# Mutating a nanobody against a Myxococcaceae DUF1036 protein

The surface that this nanobody covered on its target, a DUF1036 domain-containing protein from Myxococcaceae, combined strands rich in aromatic side chains with neighbouring loops. All structures and binding outcomes here were computed from modelled interfaces, and none was measured.

Target sequence: MTTRKLMMAVGALAGLGFAMPAHAWVQFCNGTSATIWTAYSWRQTSCATGWAKRGWWSLTPGQCKIVYGPAITNRYSYYFAEGGGRTWSGPYYTCTPYAAFNLCDHQCFSPSRNLGYRQLDTGSYTNYTLTLRP

Starting nanobody: QVQLQESGGGVVGPGGSLRLACAFSGRSISSYIMAWFRQTPGEERDFVAAISSSGGVTSYGDFVEGRFTITRDNAKNTVNLQMNFLKPEDTADYYCAAKHATGVFGTYDYWGQGTQVTVSS

The predicted pose of the binder on its target:
């Protein structure tokens, strides 16, 4: 169930008494004039190293996509994005395949790059939108 | 002060076995993810194995192909890598690394000095 659907469907007084857990999601939006590609990493205890990583979401100018749909269990997560001659990066490095991927962080499939991810602090929000701007 | 010290490296023939140990000091390993990496000169470090702080989840690099086993012993404050069916391409310096279970994404917090494994043909 998407947050968008939950927001639209909530309204019955009886529904408030049966509150489903608030869904948390992370959405990326492209605030630039070029197509960008994004990768996202989240806390995943089923991975021995504690982290999972997934990419690539392509976003055309103005487009938004949900990159994480499960309930947020950790305030911090990490992202990398590039496109239009720009990068959004930071000091948290991991092997990142060129091809689309959905992996535990220890995994490294060639061809790949060692890319620096930036920390995202979602605080206490149940939904979080990150708009990537020039 | 957290310190890691590897031991158990050496020279072995193809198909042989070695057991690496990593002694963790300064803190209990119980709150740490423990891992092994390897490196040959001029190359980046390769992931070998990791074990969760609880010991319930393990992960291995693809090249391991079931030949290595990582274990932890919280009472002895050690982690081990049992290496079986060794091949010449397993020749490398092997490093123990530690990362706090609640720590940030990315690099490991502590690294050992390494122990050399040489598989001679």

Residues are numbered sequentially along each chain, without an antibody numbering scheme. Each variant was compared with the reference, the best design up to that point.

## K99Q

Binder Lys99, in CDR3, grazed target Thr49 and Trp51. With glutamine there, predicted affinity was far lower, and no reliable pose emerged. Such light contacts do not explain the loss, though the lysine may have supported the loop's shape.

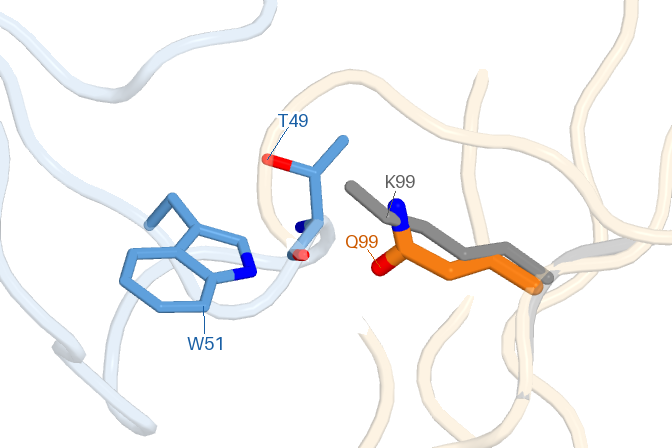
K99Q beside target Thr49 and Trp51, with the old side chain gray, the new one orange and target residues blue. These views use one predicted model apiece and draw its polar contacts as dashes; some don't hold up in repeat predictions, and the text doesn't count them.

## S59A

Binder Ser59, in CDR2, rested against target His106. Alanine came out ahead in the prediction, and S59A entered the reference. The His106 contact remained, although binder Phe105 lost its packing on target Tyr92. A small nonpolar group may suit the histidine ring better than a hydroxyl, which costs energy to strip of water.

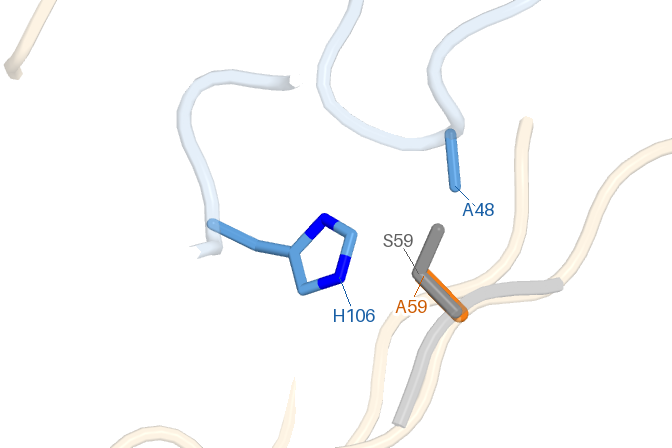
S59A with target Ala48 and His106.

## I51M

Binder Ile51, also in CDR2, only brushed target Ala48. Methionine left predicted affinity essentially unchanged and was not kept. It made the same faint contact, suggesting that a hydrophobic residue of similar size served equally well.

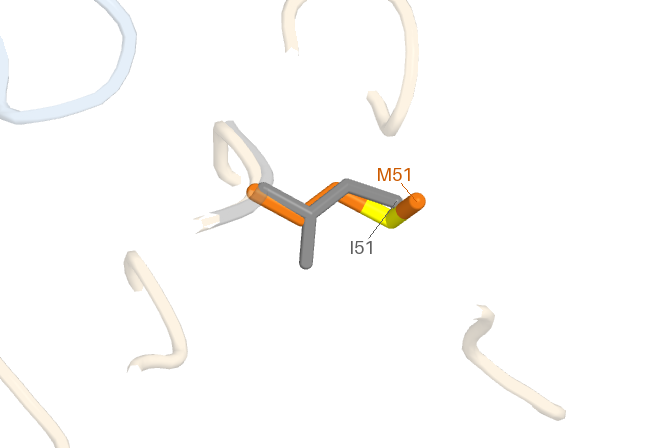
I51M, with no target residue near enough to draw.

## F105G

Binder Phe105, in CDR3, lay against target Ser41, Trp51, Tyr78, Thr94, Asp105 and Tyr117. The calculation disfavored glycine, which barely reached Trp51 and Asp105. Binder Gly103 gained a backbone hydrogen bond to target Trp51, and binder Val104 settled against Trp51 and Tyr78, but these apparently could not compensate for emptying an aromatic-lined pocket.

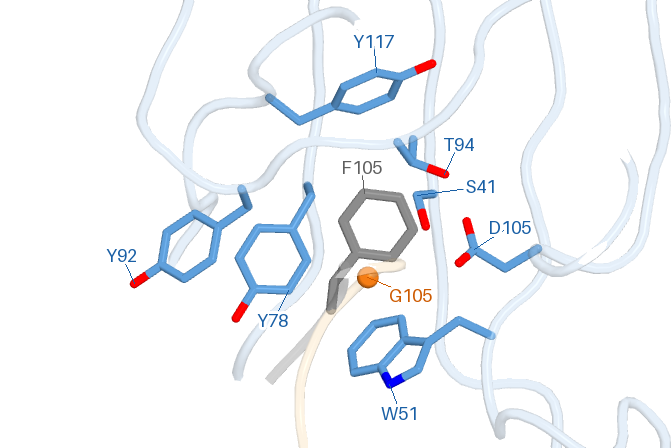
F105G amid target Ser41, Trp51, Tyr78, Tyr92, Thr94, Asp105 and Tyr117.

## A50D

Binder Ala50, in CDR2, lightly touched target Ala48 and Thr49. Aspartate was predicted to impair binding severely, and the model found no convincing pose. A carboxylate here would probably be shielded from water without a compensating partner.

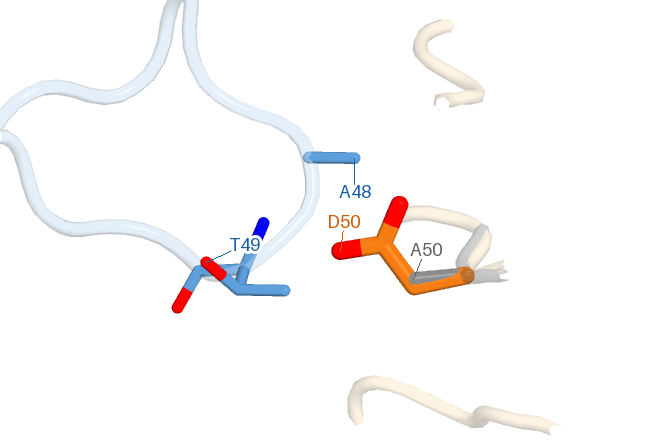
A50D laid onto the earlier pose, with target Ala48 and Thr49.

## A50L

The same binder alanine, at the edge of target Ala48 and Thr49, was changed to leucine. This variant came out behind in the prediction. Leu50 met target His106 instead, in an altered pose. Since both larger residues lost ground, space was probably limited here, with charge an added burden.

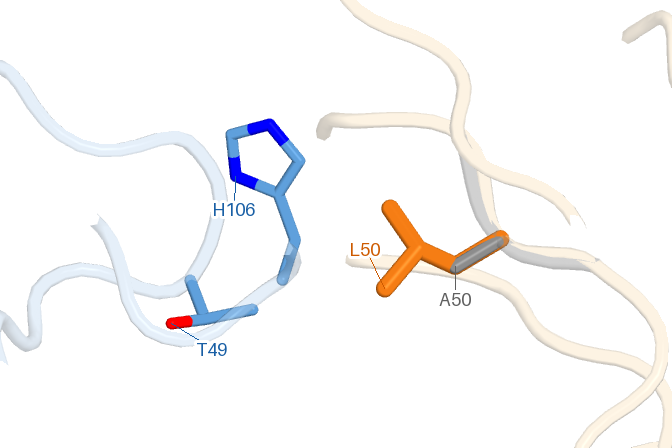
A50L with target Thr49 and His106, the old binder laid onto the new pose.

## A59D

Binder Ala59, which sat against target His106, became aspartate. Predicted affinity was lower. Yet Asp59 kept that contact, packed against target Ala48 and hydrogen-bonded to its backbone, while binder Val104 gained contact with target Tyr78. As with serine, the cost of burying a polar group may have outweighed its interactions.

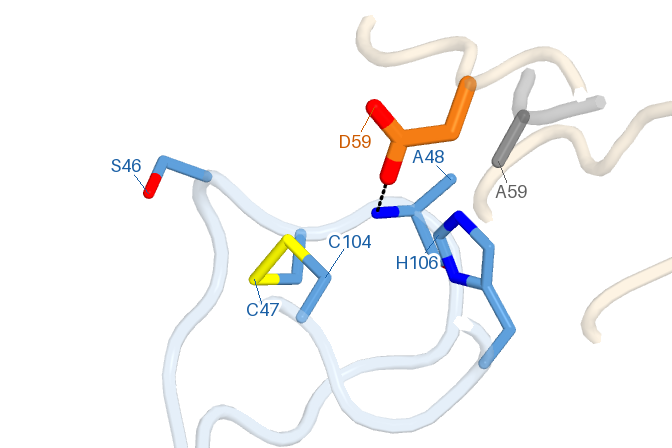
A59D with target Ser46, Cys47, Ala48, Cys104 and His106.

## G103L

Binder Gly103, in CDR3, skimmed target Arg43 and Trp51. Leucine was disfavored by the calculation. Its backbone hydrogen-bonded to Trp51, binder Val104 reached target Tyr78, and binder Phe105 reached target Tyr92 and Tyr93. These gains leave the result unexplained, but the loop may need backbone angles that glycine adopts most easily.

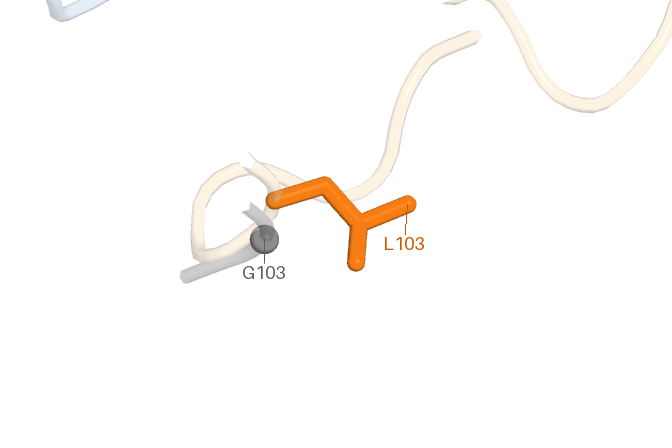
G103L, with no target residue close enough to show.

## T58G

Binder Thr58, in CDR2, made only glancing contact with target Ala48. The glycine variant fell far behind in the prediction. That contact persisted, and binder Phe105 regained target Tyr92, so the interface offered no explanation. Threonine favors strands, and glycine may have loosened this stretch of the nanobody.

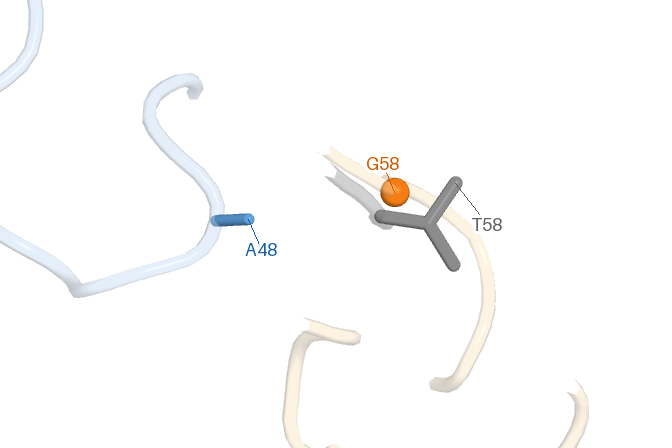
T58G beside target Ala48.

## F105L

Binder Phe105, surrounded by target Ser41, Trp51, Tyr78, Thr94, Asp105 and Tyr117, was next changed to leucine. The mutation was predicted to improve binding and joined S59A in the reference. Leu105 kept all those neighbours and added Tyr92, while binder Gly103 formed a backbone hydrogen bond to target Trp51. Taken with the glycine result, this suggested that the pocket needed hydrophobic filling and accommodated a branched chain better than a flat ring.

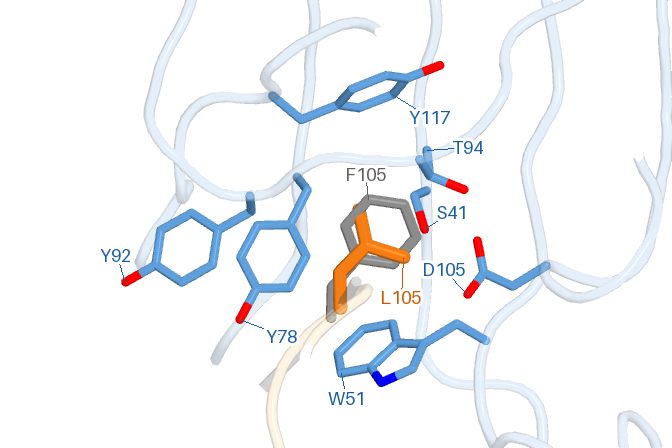
F105L amid target Ser41, Trp51, Tyr78, Tyr92, Thr94, Asp105 and Tyr117.

## A101E

Binder Ala101, in CDR3, hydrogen-bonded through its backbone to target Arg43. The calculation rated glutamate about level with alanine, and the reference stayed as it was. The backbone bond survived, but no salt bridge to the arginine appeared, so the side chain probably mattered little.

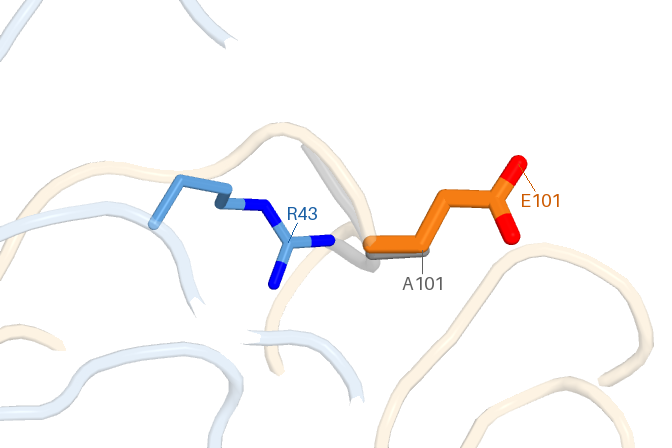
A101E beside target Arg43.

## I51W

Binder Ile51, in marginal contact with target Ala48, was replaced by tryptophan. Predicted affinity dropped sharply, and the binder could not be placed with confidence. This position usually points into a nanobody's core, where methionine might fit but a bulky indole could distort CDR2.

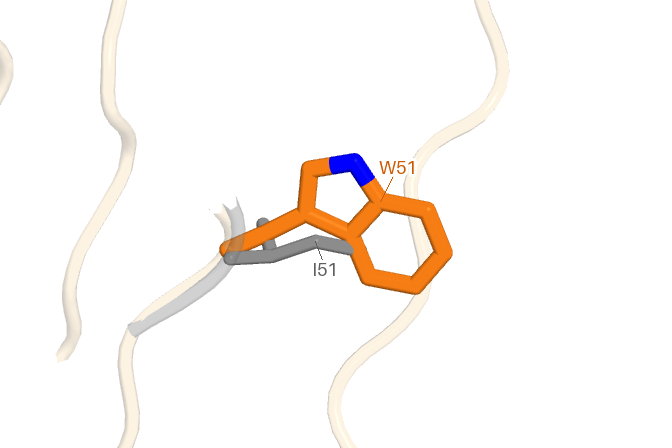
I51W laid onto the earlier pose, with no target residue near enough to draw.

## V57D

Binder Val57, in CDR2, leaned on target Ala48. The calculation strongly disfavored aspartate. In the resulting pose, Asp57 had left Ala48 and only grazed target Tyr93 and Asn114. Replacing a nonpolar contact with a charge probably undermined the original docking arrangement.

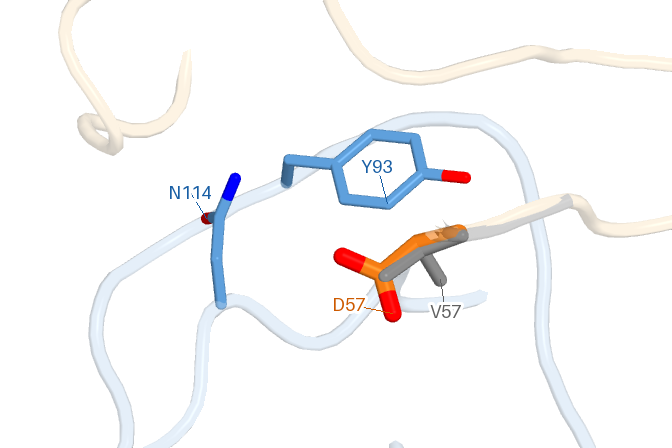
V57D with target Tyr93 and Asn114, the old binder laid onto the new pose.

## V104P

In the current reference, binder Val104 in CDR3 packed against target Tyr78 and Tyr92 and made a backbone hydrogen bond to target Trp51. With proline, predicted affinity was higher, and V104P was carried forward. Pro104 retained both tyrosine contacts but lost the hydrogen bond. Proline packs well on aromatic rings, and its rigidity may have helped hold the loop in its bound shape.

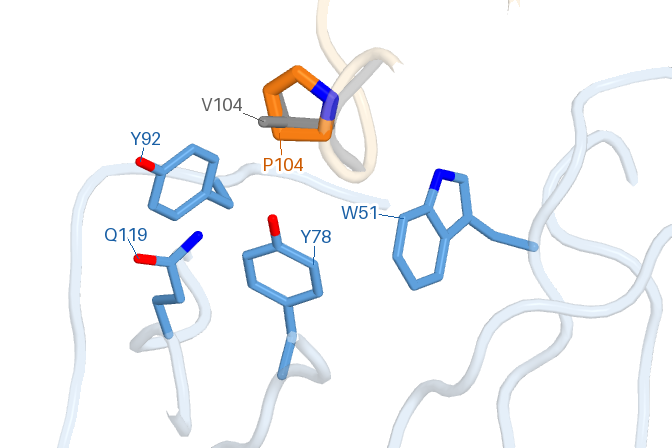
V104P with target Trp51, Tyr78, Tyr92 and Gln119.

## G103I

Binder Gly103, now hydrogen-bonded through its backbone to target Trp51, became isoleucine. This was predicted to impair binding. The bond remained, and binder Gly106 gained backbone hydrogen bonds to target Tyr93 and Asp105. However, binder Pro104 took over the packing on target Trp51 from binder Leu105. As with leucine at 103, a bulky side chain seemed to shift the loop unfavorably.

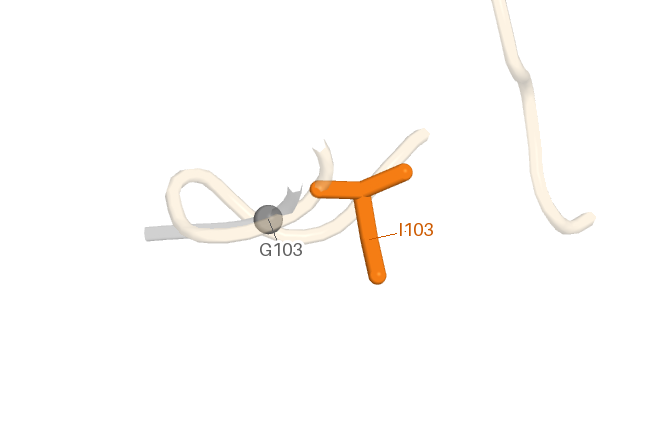
G103I, with no target residue within drawing distance.

## Y108K

Binder Tyr108, in CDR3, just touched target Thr49. Lysine came out far behind in the prediction and yielded no dependable pose. That slight contact cannot account for the result; the ring may instead have braced CDR3 against the nanobody's body.

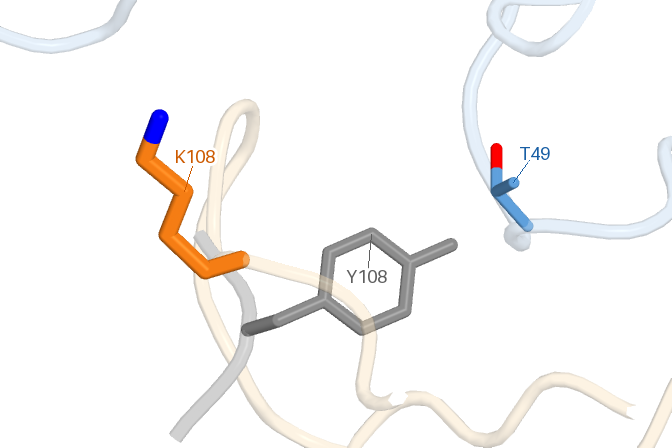
Y108K beside target Thr49.

## What this target wants from a binder

The best design combined S59A, F105L and V104P. It came out far ahead of the start in the prediction, with a confidently modelled interface.

Final nanobody: QVQLQESGGGVVGPGGSLRLACAFSGRSISSYIMAWFRQTPGEERDFVAAISSSGGVTAYGDFVEGRFTITRDNAKNTVNLQMNFLKPEDTADYYCAAKHATGPLGTYDYWGQGTQVTVSS

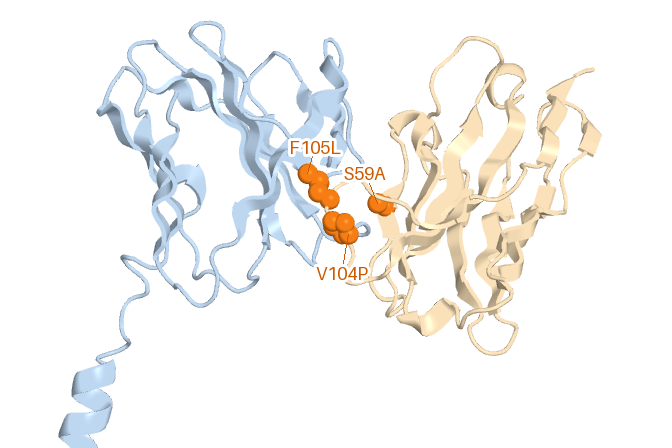
The final complex, with the target pale blue, the binder pale orange and the mutated side chains as orange spheres.

The predictions favored a CDR3 that placed leucine at binder position 105 in the pocket lined by target Trp51, Tyr78, Tyr92 and Tyr117, with proline at 104 against Tyr78 and Tyr92. Binder positions 101 and 103 supplied backbone hydrogen bonds to target Arg43 and Trp51, respectively. Position 101 tolerated glutamate, whereas 103 did best as glycine.

Against the target's loops, the predictions favored compact nonpolar residues: binder Val57 on Ala48, Ala59 on His106, and Ala50 near Ala48 and Thr49. Binder Ile33 and framework Phe47 also contacted target Thr49 and His106, respectively, but were never varied.

On the binder, the calculation disfavored aspartate at 50, 57 or 59, large side chains at 50 or 103, tryptophan at 51, and glycine at 105. It also favored retaining Thr58, Lys99 and Tyr108, which hardly touched the target but may have held the binding loops in shape.